Minibinder design against prefoldin subunit beta

A tyrosine on an exposed strand edge marks the binding site on prefoldin subunit beta from the TACK group of archaea. The strand belongs to a hairpin, beside two helices that offer hydrophobic side chains bordered by charged ones.

Target sequence: MSAGGEELPPSIRQQVARFQQLQQTLNAILVEKQRLEAELMEIRDALEELQKSSDDAVVYKAVGPVLVQTTKQKLVEELSERKELTETRLKLLEKQEQRTREQLDSLQKELRQALSSQGAG

Starting binder, 71 residues: SSVRIIRIGPDTAIIISDPRVDPEEIARSLLRWLSSSQDIDDAEYRRIRERFRRFARSGSDTAVIDPFDLD

Co-folded model of the target and the binder:
Amino acid sequence: MSAGGEELPPSIRQQVARFQQLQQTLNAILVEKQRLEAELMEIRDALEELQKSSDDAVVYKAVGPVLVQTTKQKLVEELSERKELTETRLKLLEKQEQRTREQLDSLQKELRQALSSQGAG
Amino acid sequence: SSVRIIRIGPDTAIIISDPRVDPEEIARSLLRWLSSSQDIDDAEYRRIRERFRRFARSGSDTAVIDPFDLD
Repeated sequence: MSAGGEELPPSIRQQVARFQQLQQTLNAILVEKQRLEAELMEIRDALEELQKSSDDAVVYKAVGPVLVQTTKQKLVEELSERKELTETRLKLLEKQEQRTREQLDSLQKELRQALSSQGAG
Repeated sequence: SSVRIIRIGPDTAIIISDPRVDPEEIARSLLRWLSSSQDIDDAEYRRIRERFRRFARSGSDTAVIDPFDLD
């Protein structure tokens, strides 16, 4: 079945385009979710290493090309805040993923029904 | 080892060192870590090494270690 949009009524072609758009949205959500999950694991590892280190350890933070000397206490506070923000963003993405999957399922059922009515009469 | 380096996301790393470690050793550890995780050429590597060595000995709280920053 070589489905070009030209073989379908305009209203169904719009629904197919919407379905494809939702698939792209879902893919983007999953990619970002994976990035945040990896970052969260990295933050947890860093916090664990900081907790193991002595209170007089020398600590630096590198952000892009900038290296800043800081303290264990300051960095633990900063990373704990970043952890919380990352966790919150991840929860929001999980809700967006669920909503997008539900929209895809609903639209898929509508398309299946519309195509059956068109073909079967 | 007495120097640990942990990447966080695409642009952040933390460096944790025993206070008795020579700043030069911290610089060498950072450069080794950068070489294993990034494709950098020899000229970039030498520039980063020199900038970090200067930073480590200066007592300053901050430095720019970008190899393309020619101050």

The binder's second strand pairs with the target backbone at V58, A62 and that tyrosine, Y60, while its first strand lies against the target helices. All structures and outcomes here come from computed predictions, and none is measured.

Should the binder carry R4->W/I65->L, its predicted affinity holds steady. In the first strand, tryptophan gives up the salt bridge to target E49. In the loop, leucine keeps the backbone hydrogen bond to target P65 and adds contact with target L67. Loss and gain may cancel, and the starting design remains the running best.

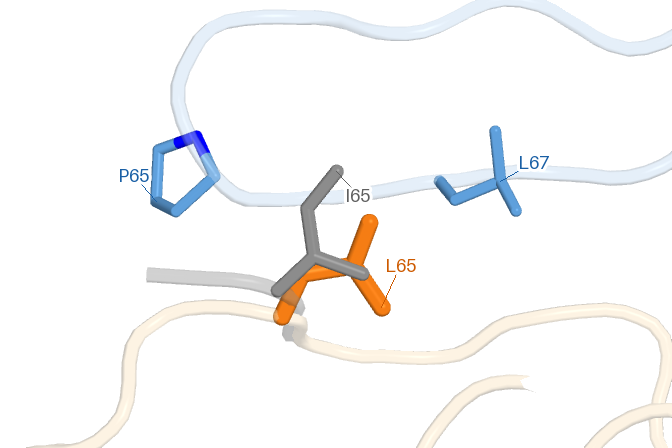
I65->L beside target P65 and L67, with the old side chain gray, the new one orange and target residues blue. The close-ups each come from a single predicted structure, whose polar contacts are dashed; a bond that most other predictions lack is treated as absent in the text.

Due to I16->F/P19->L/D61->M, the modelled interaction is severely undermined. Beforehand, strand residue I16 rests on target E49 and L50, while loop residues P19 and D61 meet target D56 and Q69. The variant cannot be placed reliably, so its contacts are unknown. Phenylalanine may crowd the paired strand, but any of the three could be responsible.

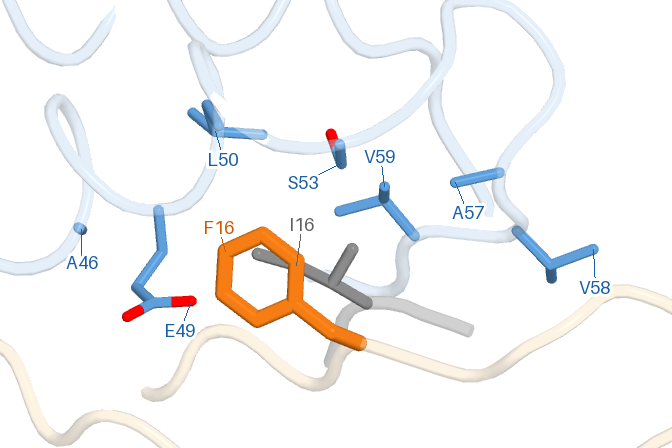
I16->F among target A46, E49, L50, S53 and V59.

The R4->Y/F55->Y/V64->L variant is compared with the running best, and its predicted binding is judged far worse. It removes the arginine that pairs with target E49, adds a hydroxyl to a second-helix ring lying on target Y60 and L67, and enlarges a loop residue that grazes the hairpin. Burying that hydroxyl could be costly, though no dependable model of the complex emerges to show it.

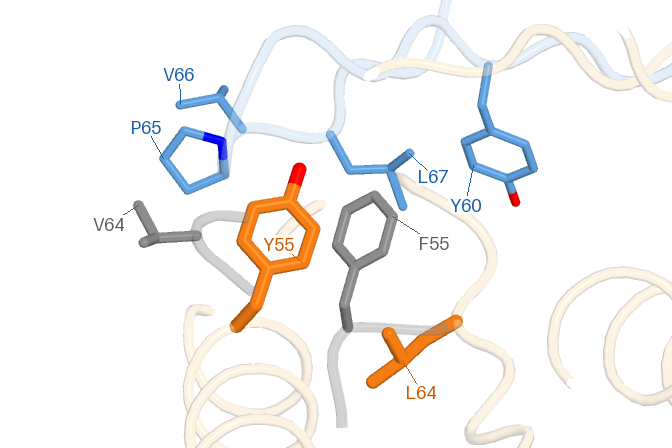
F55->Y/V64->L laid onto the earlier design's pose, with target Y60, P65, V66 and L67.

The binder is changed by I8->L/L30->Y, and what follows for binding is a predicted enhancement. In the first helix, L30 has no lasting contact, whereas tyrosine reaches target A62, G64 and L67 and hydrogen bonds to the G64 backbone. A long ring with a polar tip plausibly suits this exposed turn, although it is not tested alone. Binder position 8 keeps target L79 but loses I43 and A46, and binder F55 leaves target L67. Both replacements are carried forward.

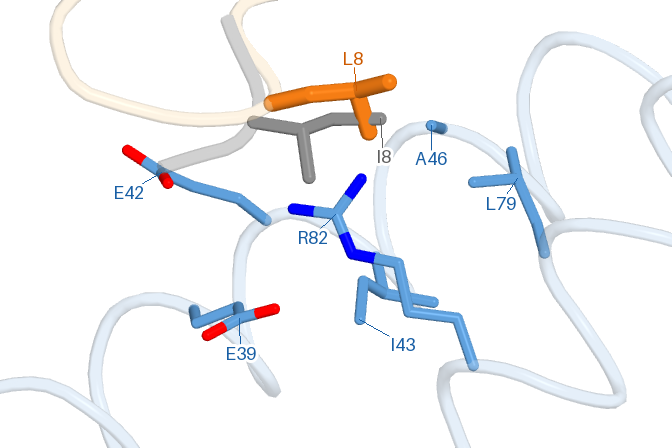
I8->L among target E42, I43, A46, L79 and R82.

There is reason to expect that I6->F/L8->F makes binding neither stronger nor weaker. Both sit in the first strand. F6 keeps target E49 but loses A46, while F8 spreads from target L79 to E42, I43 and R82. The helical face seems to accommodate rings without rewarding them, and neither is kept.

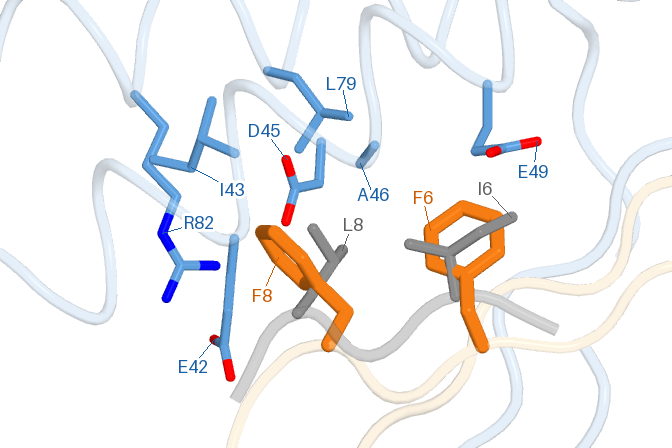
I6->F/L8->F against target E42, I43, A46, E49, L79 and R82.

What T12->S/P23->R produces is tighter predicted binding. In the second strand, serine touches target V63 just as threonine does, and in the first helix, arginine only brushes target Y60, where proline makes no stable contact. Binder L8 regains target I43, and binder P67 loses target P65. These small shifts do not clearly explain the gain. This design becomes the running best.

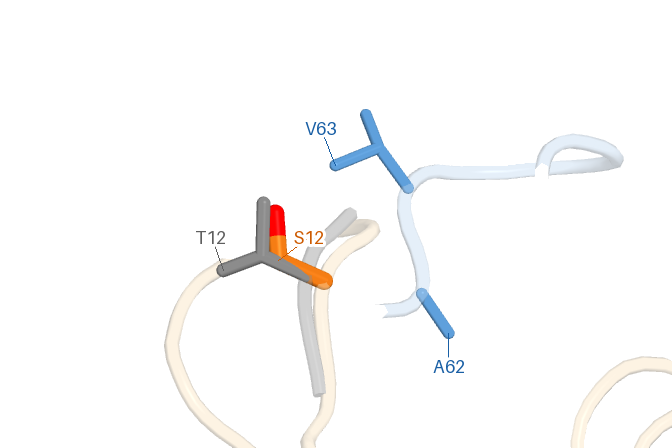
T12->S next to target A62 and V63.

Should the binder carry I48->L/A63->Y, its affinity is expected to stay level. Leucine in the second helix meets target P65 as isoleucine does, a conservative exchange. In the loop, tyrosine loses alanine's backbone hydrogen bond to target L67 and merely skims V66 and L67, which suggests that this bond is dispensable. The running best stands.

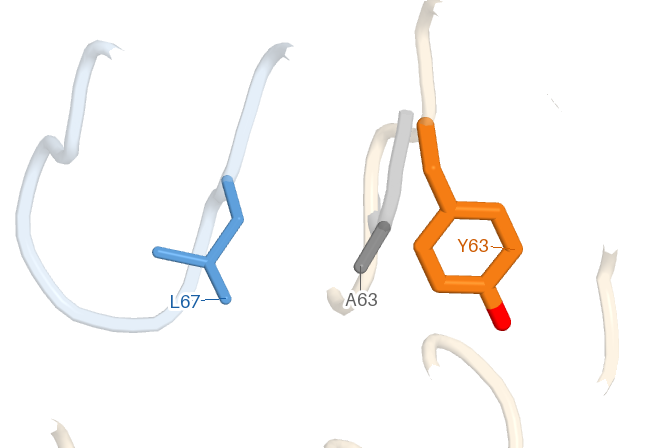
A63->Y near target L67.

Due to S17->A/D61->K/I65->M, the computed interaction is reinforced. Alanine preserves the strand's backbone pairing with target V58, and lysine still has a backbone hydrogen bond with target Q69. Methionine settles on target V66, whereas I65 by now has no persistent contact. Binder G9 loses its hydrogen bond to target E42. The added hydrophobic contact or the charge reversal may help, but their effects cannot be separated. All three join the running best.

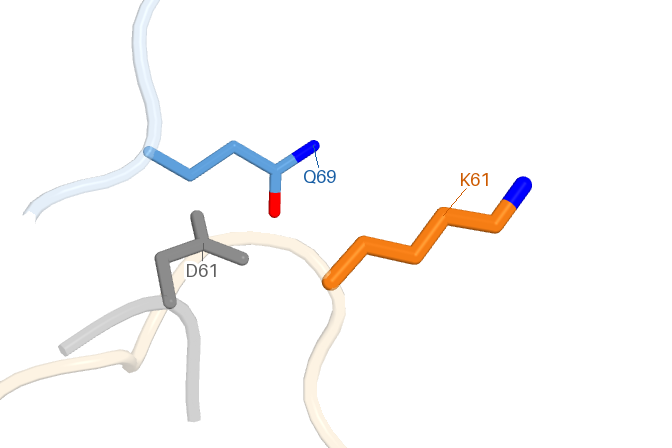
D61->K by target Q69, with the old binder laid onto the new pose.

Set against the running best, the R7->P/L31->A variant is predicted to bind worse. Arginine lies against target E42, which proline hardly reaches, and first-helix position 31 has no regular target contact either way. Binder S12 and L34 lose touch with the hairpin turn, despite gains at binder L8, G9 and I15. Proline lacks a backbone NH and may disturb the first strand, while alanine may loosen the binder's own packing.

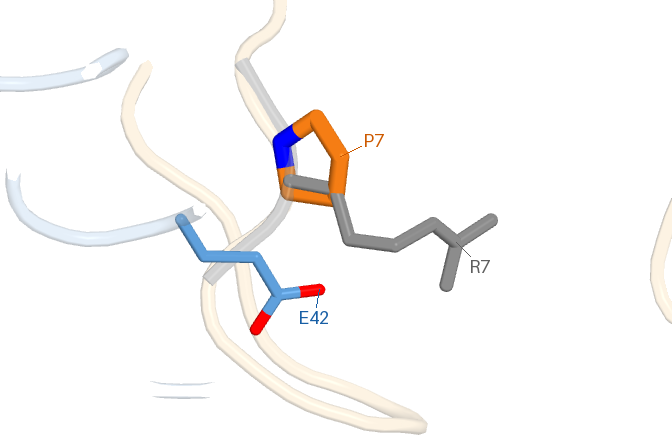
R7->P beside target E42.

The binder is changed by V64->E/F68->E, with no net effect on predicted binding. Loop position 64 trades contact with target V68 for V66, and binder position 68 stays off the target. Both probably have enough access to water to tolerate a charge. Neither replacement is retained.

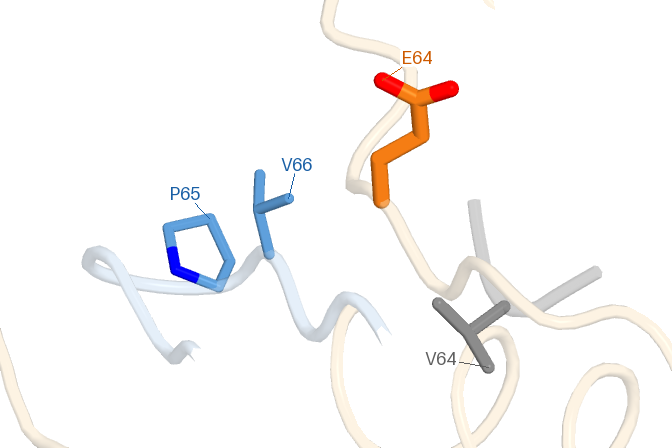
V64->E near target P65 and V66, with the old binder laid onto the new pose.

There is reason to expect that R7->P/A63->F makes binding weaker. Binder A63 has no firm contact in the running best, while phenylalanine both leans on target L67 and pairs with its backbone. Proline again nearly loses target E42, and binder I6 and L8 lose target D45 and L79 respectively. This fits a disturbed first strand, without clearing the phenylalanine.

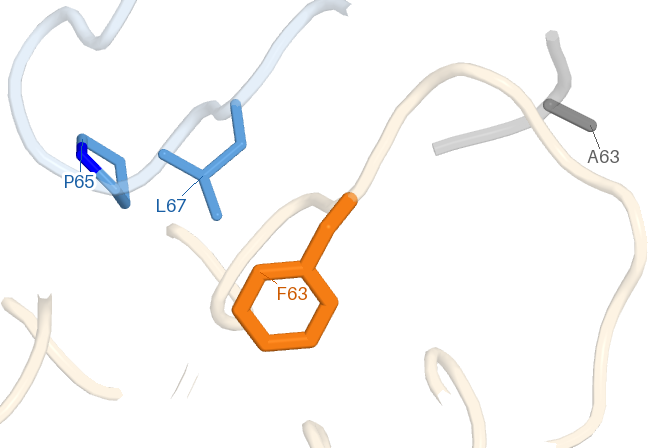
A63->F with target P65 and L67, the old binder laid onto the new pose.

What A63->F/D69->V produces is weaker modelled binding. Phenylalanine makes the same contacts with target L67, and the loop valine gains only a glancing touch on target P65 and V66. Meanwhile binder Y30 and L34 stop packing against target G64, and binder I48 leaves target P65. The ring may win its place at the expense of the helices' hold on the turn.

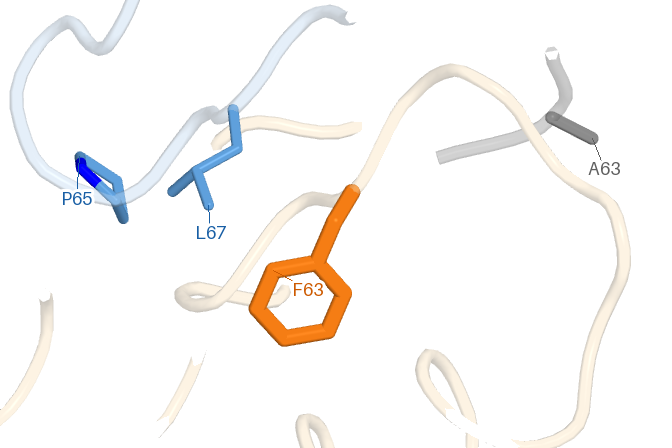
A63->F beside target P65 and L67, with the old binder overlaid on the new pose.

Should the binder carry S35->R/V64->E, its predicted affinity stays about the same. First-helix position 35 does not engage the target with either side chain, and glutamate gives up valine's contact with target V68, which again looks expendable. Binder Y30 loses its packing on target G64 here too, so that loss alone need not be harmful. The running best is unchanged.

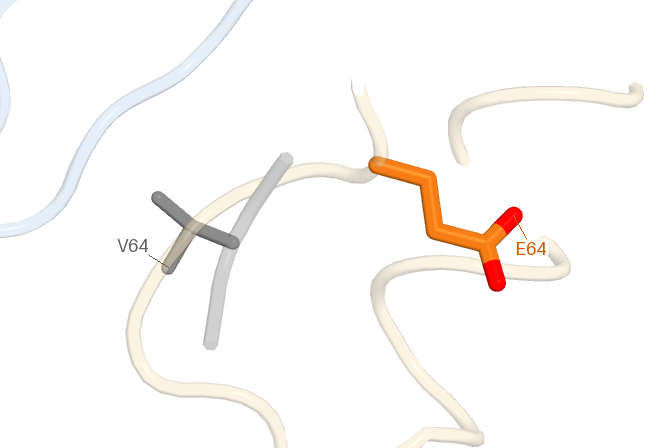
V64->E with the old binder laid onto the new pose and no target residue near enough to draw.

Due to D11->R/A63->F, the interaction is predicted to be undermined. Loop position 11 keeps its backbone hydrogen bond to target G64 despite the charge reversal. Phenylalanine engages target L67, and binder Y30, L34 and I48 again lose their packing on the turn. The same pattern with a different partner casts suspicion on the shared replacement.

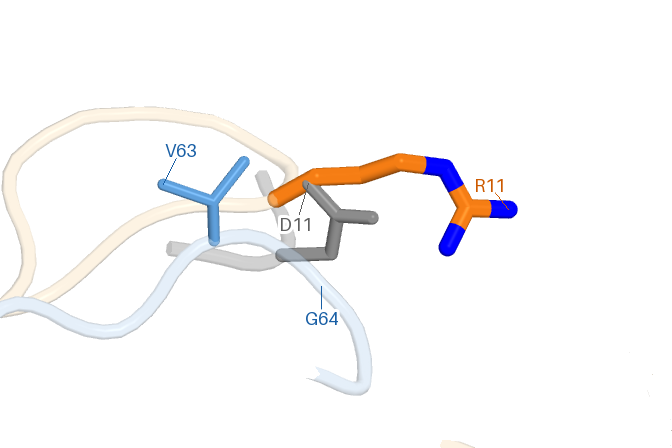
D11->R next to target V63 and G64.

The A63->F/V64->E variant is weighed against the running best, and its computed binding is judged worse. Phenylalanine touches target L67 without the backbone bond, and glutamate loses target V68. Because V64->E appears in two neutral designs, phenylalanine is the likelier cause. Yet the helices keep their contacts here, and tyrosine at this position is tolerated in an earlier background, so neither displacement nor bulk fully explains the result.

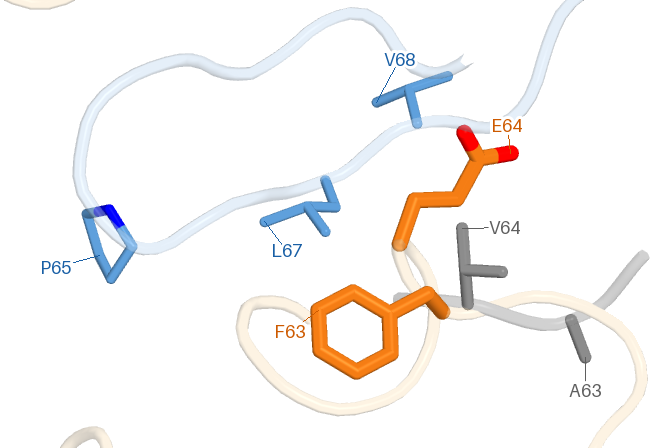
A63->F/V64->E near target P65, L67 and V68, with the old binder laid onto the new pose.

The binder is changed by P19->K/M65->V, and no net effect on binding is predicted. Lysine keeps the loop's contact with target D56 and adds a salt bridge, while the shorter valine loses methionine's contact with target V66. The two may offset each other, or both may matter little. Neither is adopted.

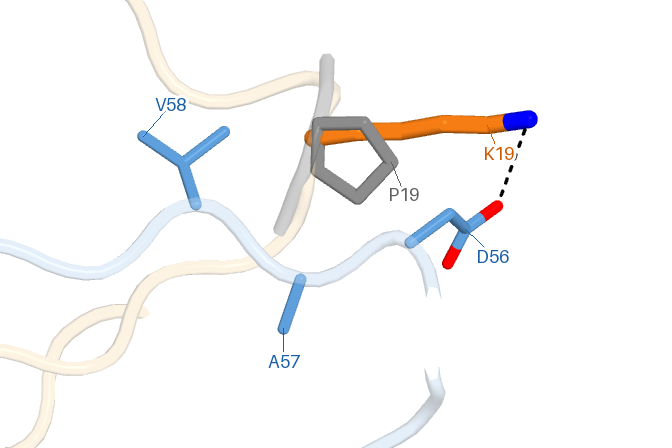
P19->K beside target D56, A57 and V58.

The best design overall carries I8->L/T12->S/S17->A/P23->R/L30->Y/D61->K/I65->M. It is predicted to bind far better than the start, with a confidently modelled interface.

Final binder: SSVRIIRLGPDSAIIIADPRVDREEIARSYLRWLSSSQDIDDAEYRRIRERFRRFARSGSKTAVMDPFDLD

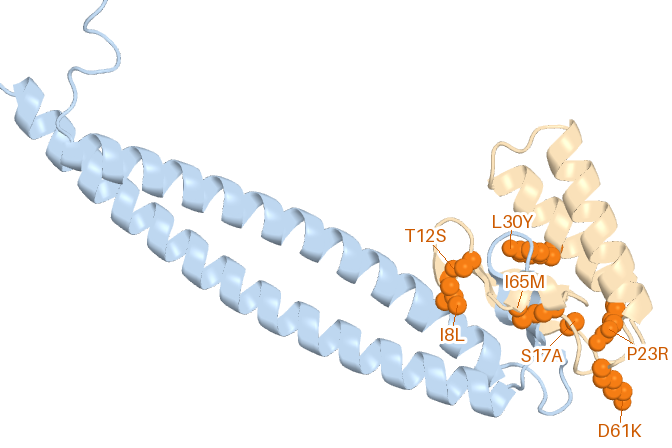
The whole final complex, with the target pale blue, the binder pale orange and side chains that differ from the start as orange spheres.

The predictions favor a binder that extends the target's hairpin, pairing binder positions 11, 13, 15 and 17 with the backbone of target G64, A62, Y60 and V58. Aliphatic side chains at binder 6, 8, 14 and 16 cover the target helices, with binder R4 meeting target E49 at the edge. Binder I15, I26 and F55 give target Y60 hydrophobic company. Around the turn, the favored design has a hydrogen-bonding tyrosine at binder 30, supported by nonpolar L34, I48, F52 and M65. Small residues at binder 12 and 17 and basic ones at 23 and 61 accompany gains, though none is isolated.

The predictions disfavor designs with proline at binder 7 or phenylalanine at 63, and most strongly the combinations I16->F/P19->L/D61->M and R4->Y/F55->Y/V64->L. Larger rings on the first strand and new charges at binder 19, 35, 64 or 68 bring no predicted benefit in the combinations tried.